# Editing a helical minibinder against a STAS/SEC14 domain protein

The surface this binder covers is made mostly of loops, bordered by helices, and mixes nonpolar side chains with polar groups. It belongs to a STAS/SEC14 domain-containing protein from Sphingomonadales.

Target sequence: MYRIHVDPAQSIIEVALGGLMTVDEVDAYIADLKQAFVTNQLRDYAMIIDVSACPIQSQEMIKRMGEHMATMPKSRALAVVTGSSLARMQIRRLFTQSYARIVTSASDGRAWVVSGTEPTS

Starting minibinder, 71 residues: SLKRIFKALNEVYEEIQRGEKNGEMTPSVVDRLQKRLEKIEKEIKKEGKSDKARKRLRQLKSVLDFLRELL

Structure prediction before any mutation:
Amino acid sequence: MYRIHVDPAQSIIEVALGGLMTVDEVDAYIADLKQAFVTNQLRDYAMIIDVSACPIQSQEMIKRMGEHMATMPKSRALAVVTGSSLARMQIRRLFTQSYARIVTSASDGRAWVVSGTEPTS
Amino acid sequence: SLKRIFKALNEVYEEIQRGEKNGEMTPSVVDRLQKRLEKIEKEIKKEGKSDKARKRLRQLKSVLDFLRELL
């Protein structure tokens, strides 16, 4: 499952992903995400992706998500919120951008994308 | 039955979630869960008709293969 929330005043997209996602759910998520860009006329955006409710994903899901992400415009900052060291290992394969940080709390993620504050964990 | 197959698949999924959350995912746990999926696969073949069960099995097999790679 997925949820998308846009804060247009700060140009921040907040996403929560959960459960074991299928390739079809990944495609639907990316379509809705792209629509949110168009609907909100987002430029120079930042993104928080909360995957703390996601277990380790199938290799097909990770490959499909990576293919979609390669077509997305670069964000000014990206934070990925994860709850486990195993999930962190999978996330590092997907989120290699220099402006990305993997964090263990939503507050650390927001501090990174709003203020550029380096996460402590 | 098909209900028993989906129950067994969900039990494997729940064990994966618990192992990841509790830091108790080991190669021996992965081996045990892979063997359980092999038994479920045989049950699915006996039932012969569930595309949904086969897709879920394939997904869980891929998850366990990836977990072994990470461990």

All structures and changes in binding described here are computed, and none has been checked by experiment. Each design is made from, and compared with, the best one so far, called the baseline.

## Design 1: Y13K + R56K + E69K

Lysines replace binder Y13 in helix 1 and R56 and E69 in helix 3. The starting binder cannot be placed reliably on the target, so their original contacts are unknown. Predicted affinity is essentially unchanged. The placement stays uncertain, and the edits are dropped.

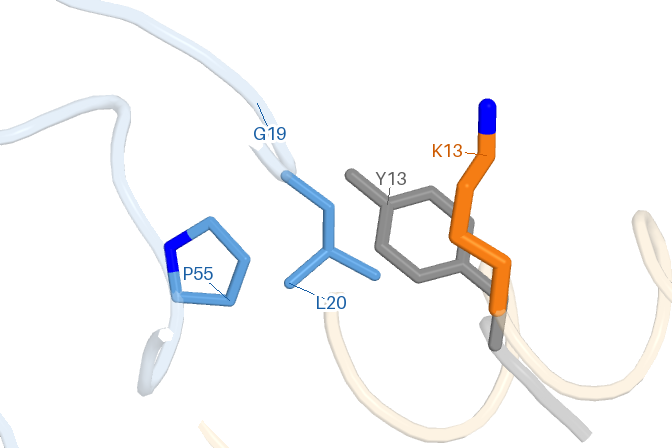
Y13K near target G19, L20 and P55, with the old side chain gray, the new one orange and target residues blue. The close-ups each come from a single predicted structure, whose polar contacts are dashed; some don't hold up in repeat predictions, and the text doesn't count them.

## Design 2: Y13I + R56I + V63F

The same unplaced binder receives two isoleucines and, at position 63 in helix 3, a phenylalanine. This design is inferior by the score. It still has no dependable pose, so contacts cannot explain the decline.

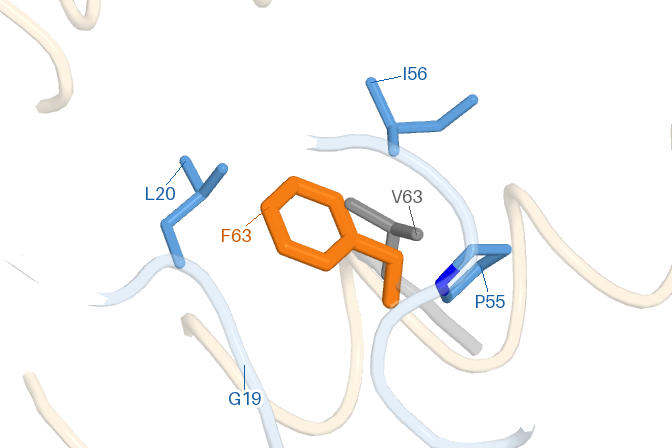
V63F near target G19, L20, P55 and I56, with the old binder laid onto the new pose.

## Design 3: F66Q

In helix 3, polar glutamine replaces F66, whose partners are unknown. Predicted affinity increases greatly, and this becomes the baseline. The binder now takes a well-defined position, with Q66 against target Q59. A flexible, neutral amide probably suits that polar neighbour better than a rigid ring.

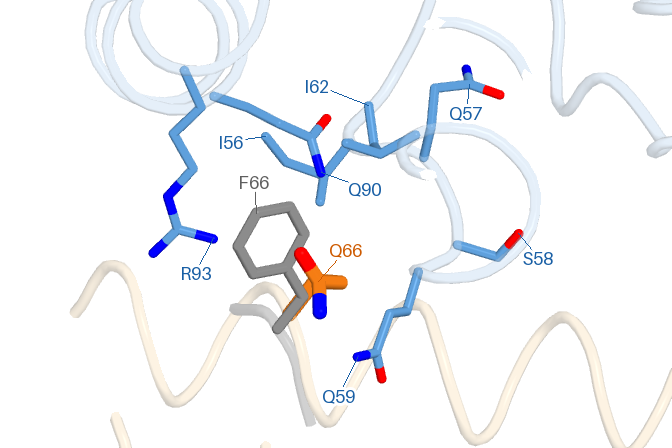
F66Q with target I56, Q57, S58, Q59, Q90 and R93.

## Design 4: Q66Y

Binder Q66, resting against target Q59, becomes tyrosine. The result is expected to be a much weaker binder. The defined pose disappears, suggesting that a ring fits poorly here even with a polar hydroxyl attached.

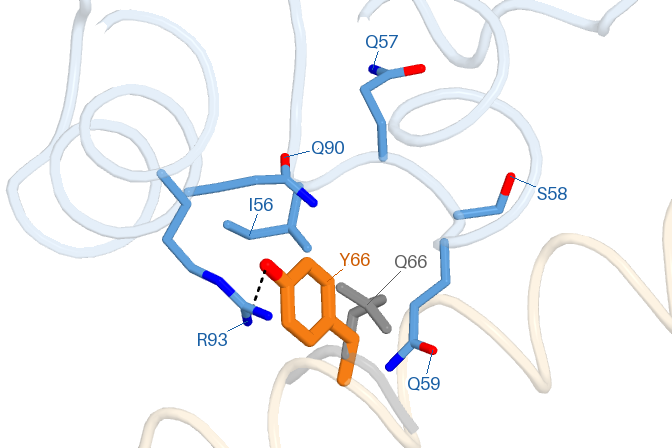
Q66Y with target I56, Q59, Q90 and R93.

## Design 5: L67T

Binder L67 in helix 3 lies against target I56 and is changed to threonine. The design is superior by the score, so T67 joins Q66 in the baseline. Threonine only grazes target I56 and L86. Less contact can be useful, perhaps because a smaller side chain lets the helix settle more comfortably.

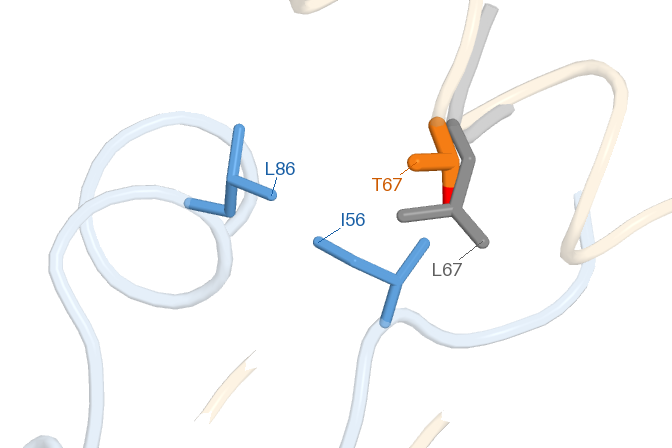
L67T beside target I56 and L86.

## Design 6: E20H

Histidine replaces E20 in helix 1, which contacts target P55 and I56 and hydrogen-bonds to the I56 backbone. Predicted affinity decreases sharply. The binder can no longer be placed with confidence, possibly because the glutamate's hydrogen bond anchors this baseline.

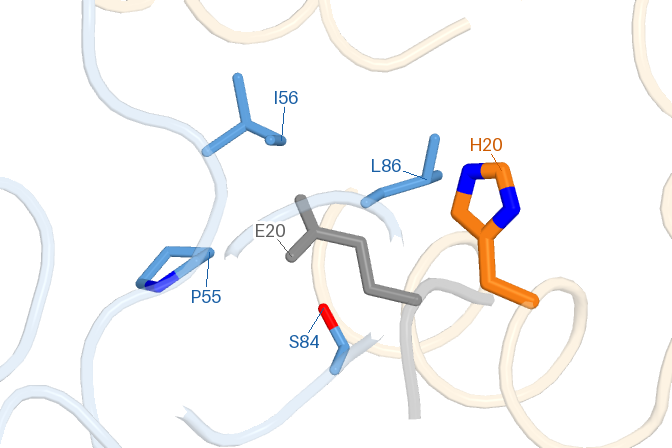
E20H near target P55, I56, S84 and L86, with the variant laid onto the earlier pose.

## Design 7: E20H + R54E + L70A

The same edit at E20 now comes with two in helix 3. Binder R54 has no consistent target partner, while L70 leans on target I56, M89 and Q90. The combination is expected to be a much stronger binder, and all three edits enter the baseline.

H20 hydrogen-bonds to the backbone of target S52 and C54 and sits against C54 and P55. A70 meets target L86, and E54 finds no steady partner. Binder I16 gains contact with target P55, while binder M25, Q59 and V63 lose their packing against target L86, L20 and I56, respectively. Since E20H alone is unfavorable, histidine seems to depend on its surroundings, though this design cannot divide the credit.

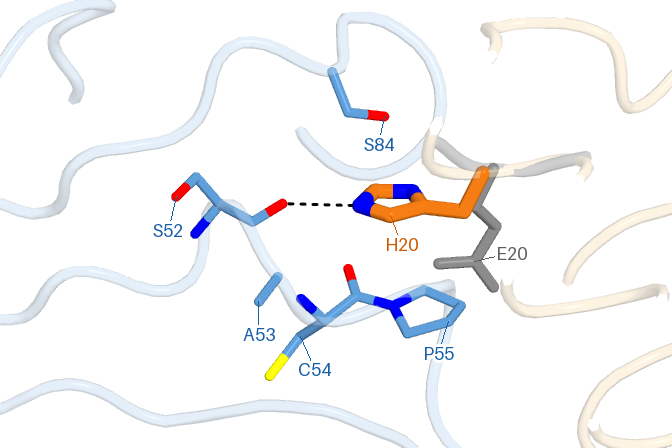
E20H near target S52, C54 and P55, with the old binder laid onto the new pose.

## Design 8: Q17V

Binder Q17 in helix 1, which touches target P55, becomes valine. Predicted affinity decreases. Valine hardly reaches the proline, and H20 loses its hydrogen bond to target S52 and its packing against C54. The longer glutamine may help hold helix 1 against this loop.

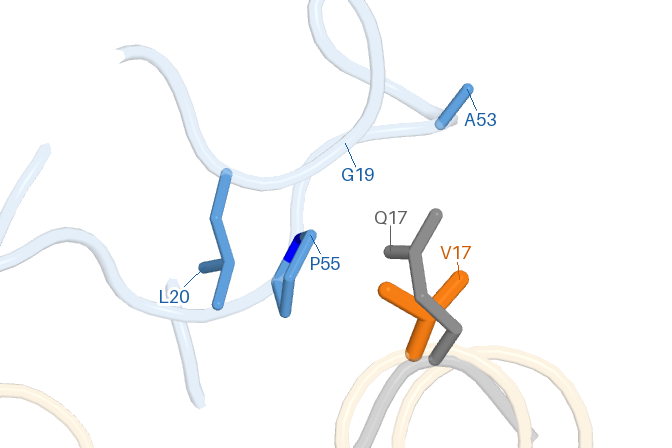
Q17V with target G19, L20, A53 and P55.

## Design 9: H20D

Aspartate replaces H20, the binder's link to the backbone of target S52 and C54. By the score, this design is far inferior. D20 still touches target P55 but hydrogen-bonds to S84 instead. Binder I16 and Q17 leave P55, and A70 leaves target L86. New contacts, including a hydrogen bond from binder Q66 to target R93, apparently cannot make up for the lost hold on the loop.

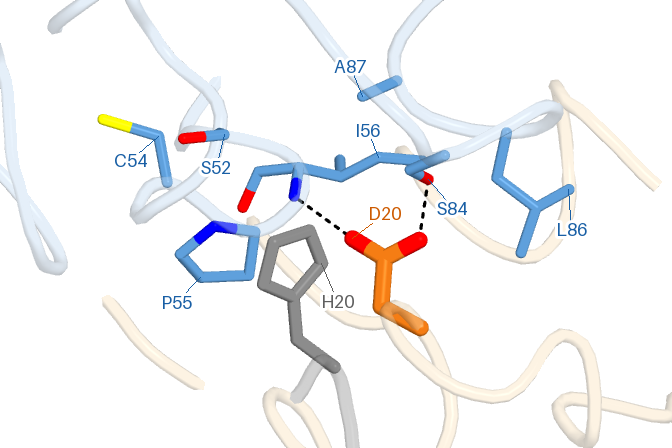
H20D with target S52, C54, P55 and S84.

## Design 10: Q66D

Binder Q66, the neighbour of target Q59, becomes aspartate. A much weaker binder is expected. No reliable pose emerges; aspartate may be too short, or its charge too costly to bury.

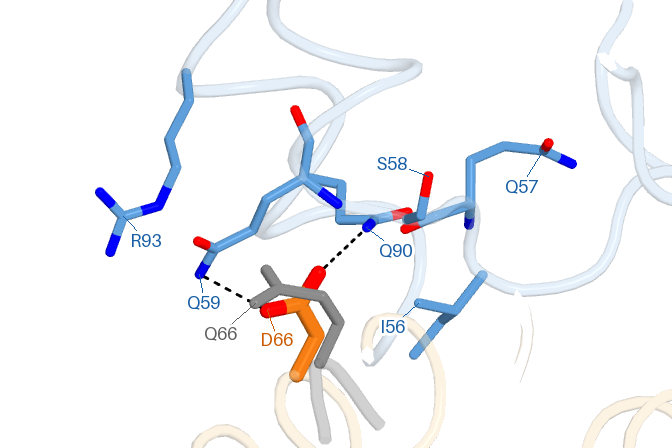
Q66D with target I56, Q59, Q90 and R93.

## Design 11: A70F

The small binder residue A70, in contact with target L86, grows to phenylalanine. Predicted affinity decreases steeply. The ring reaches target I56, M89, Q90 and R93, but H20 loses its bond to target S52. Bulk on helix 3 plausibly shifts the binder enough to disturb helix 1.

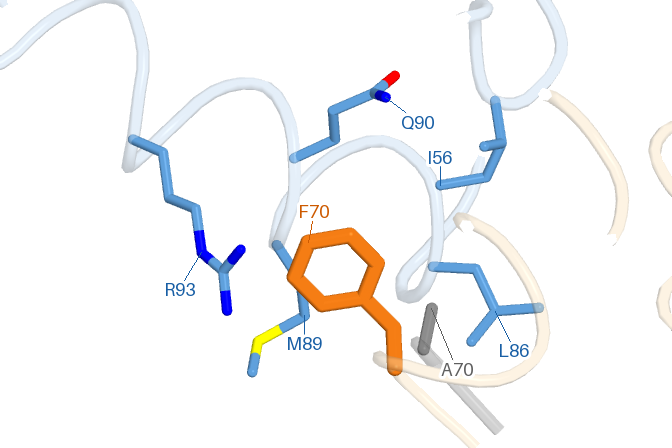
A70F with target I56, L86, M89, Q90 and R93.

## Design 12: Q59V

The binder's own Q59, in helix 3, hydrogen-bonds to the backbone of target M21 and is changed to valine. The design is far inferior by the score. V59 merely brushes target S58 and E60. Its short, nonpolar side chain cannot make the hydrogen bond, which likely explains the loss.

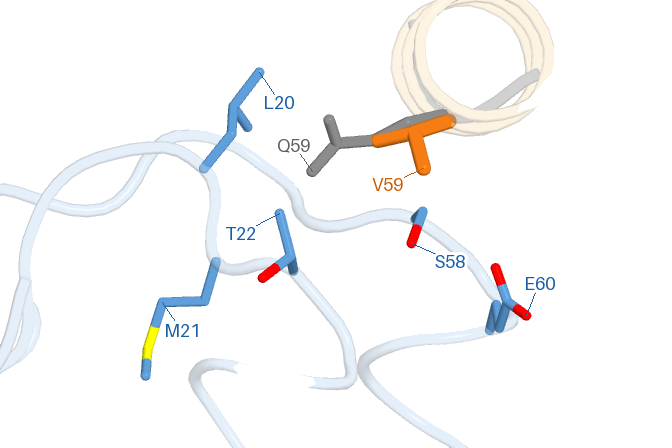
Binder Q59V with target L20, M21, S58 and E60.

## Design 13: Q66F

Binder Q66, packed against target Q59, reverts to the starting phenylalanine. Predicted affinity decreases greatly. The placement becomes uncertain again, suggesting that the intervening edits have not made a ring acceptable here.

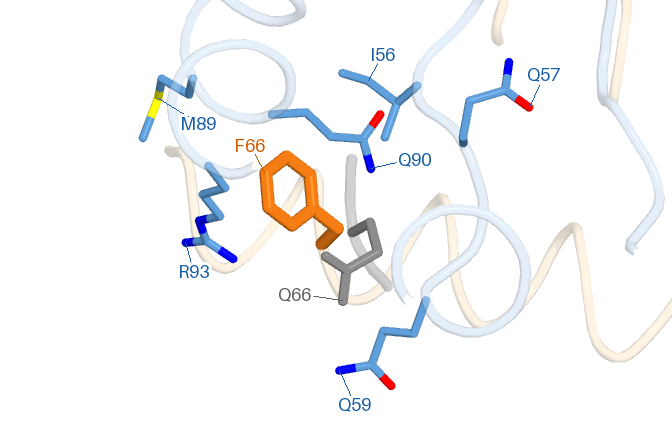
Q66F with target I56, Q59, M89, Q90 and R93.

## Design 14: A70L

Binder A70, beside target L86, returns to leucine. This is expected to be a much weaker binder. Leucine contacts target I56 and M89, while binder I16 loses target P55 and H20 loses its bond to S52. This reversal isolates position 70 and suggests that the small alanine contributes to the gain in design 7.

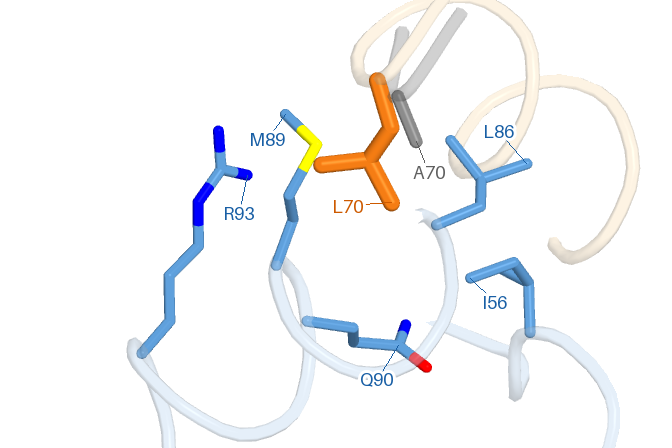
A70L with target I56, L86 and M89.

## Design 15: M25Y

Tyrosine replaces M25, a binder loop residue that only skims target L86. The score is about level, and the baseline keeps methionine. Y25 packs against L86, but binder Q17 loses target P55, so the two changes may cancel.

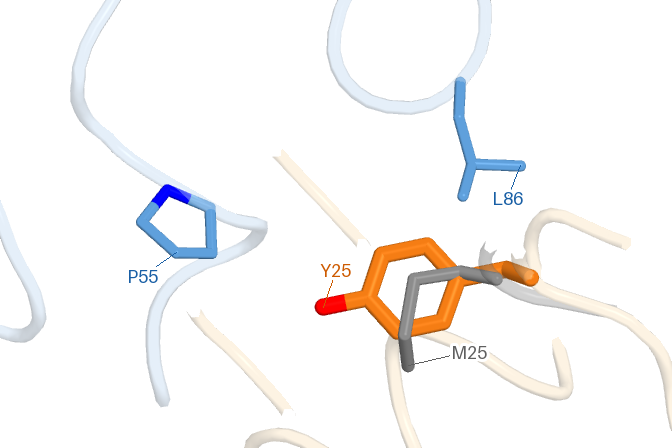
M25Y with target P55 and L86.

## Design 16: A70Y

Tyrosine takes the place of binder A70 next to target L86. The result is far inferior by the score. Y70 contacts target I56, M89, Q90 and R93. H20 trades its bonds to target S52 and C54 for one to the I56 backbone, and binder I16 leaves P55. As with phenylalanine and leucine, extra bulk appears to displace helix 1.

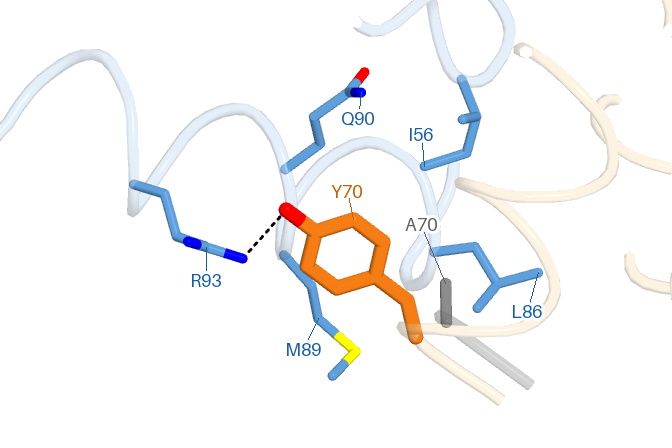
A70Y with target I56, L86, M89, Q90 and R93.

## Design 17: H20E + Q59E + T67L

Glutamates replace binder H20 and Q59, which bond to the target backbone at S52 and C54 and at M21, respectively. T67, lightly touching target I56 and L86, reverts to leucine. Predicted affinity decreases sharply. No trustworthy pose remains; changing two backbone anchors is a plausible cause, but the edits cannot be separated.

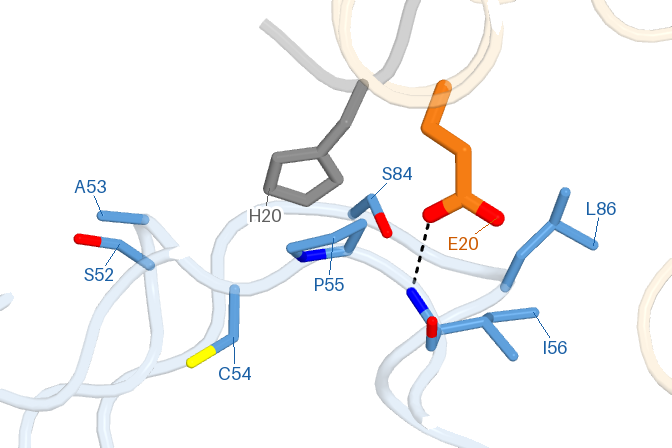
H20E with target S52, C54, P55 and I56.

## Design 18: H20Q + S62D + T67I

Glutamine replaces H20 at the target's S52–P55 loop, and isoleucine replaces the lightly engaged T67. Binder S62, which touches target S58 and bonds to the backbone of target Q59, becomes aspartate. The design is expected to be a much weaker binder.

D62 keeps those contacts and also packs against target Q59, while I67 meets target I56. Q20 bonds to the I56 backbone instead of S52 and C54, and binder I16 loses target P55. That shift may matter, though no single edit can be blamed.

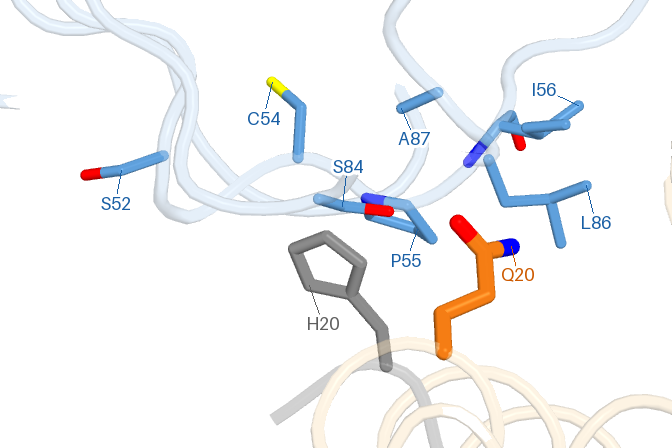
H20Q with target S52, C54, P55 and I56.

## Design 19: V63E

Binder V63, nestled against target L20, Q57 and S58, becomes glutamate. Predicted affinity decreases greatly. The binder loses its defined placement, probably because a longer, charged side chain is hard to bury there.

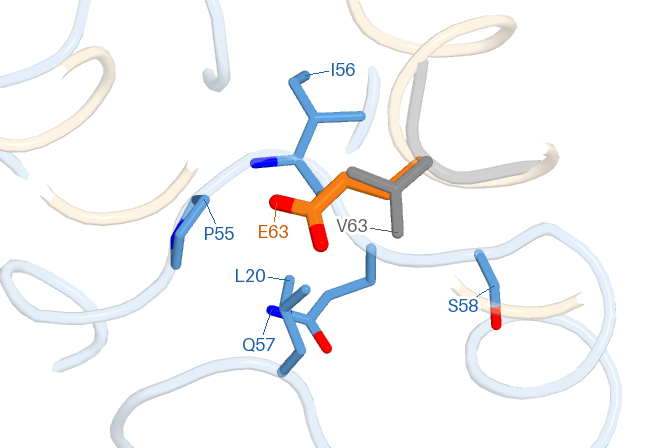
V63E near target L20, Q57 and S58, with the variant laid onto the earlier pose.

## The final design and what the target wants

Design 7 is the best overall. It carries E20H + R54E + F66Q + L67T + L70A, has a confidently modelled interface, and is expected to be a much stronger binder than the start.

Final sequence: SLKRIFKALNEVYEEIQRGHKNGEMTPSVVDRLQKRLEKIEKEIKKEGKSDKAEKRLRQLKSVLDQTREAL

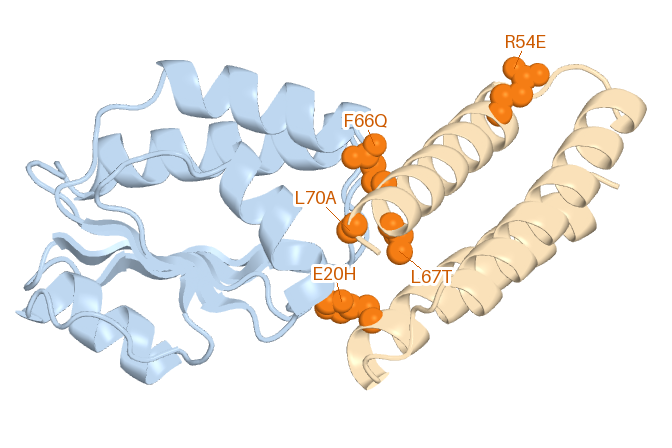
The final complex, with the target pale blue, the binder pale orange and side chains that differ from the start as orange spheres.

The predictions favor polar side chains that reach the target's backbone: binder H20 to S52 and C54, and binder Q59 to M21. Binder S62 adds a bond to the backbone of target Q59, though its contribution is not isolated. Around these anchors, binder I16 and Q17 cover target P55, Y13 and V63 meet target L20, and A70 and L71 rest on target L86.

Along helix 3, they favor compact, nonpolar valine at 63, neutral glutamine at 66, threonine over leucine at 67, and alanine at 70, the only residue there seen to leave both H20 hydrogen bonds intact. They disfavor rings at 66, bulk at 70, valine at 17 or 59, aspartate at 20 or 66, and glutamate at 63. On this surface, extra packing is not predicted to pay when it costs the histidine its hold on the loop backbone.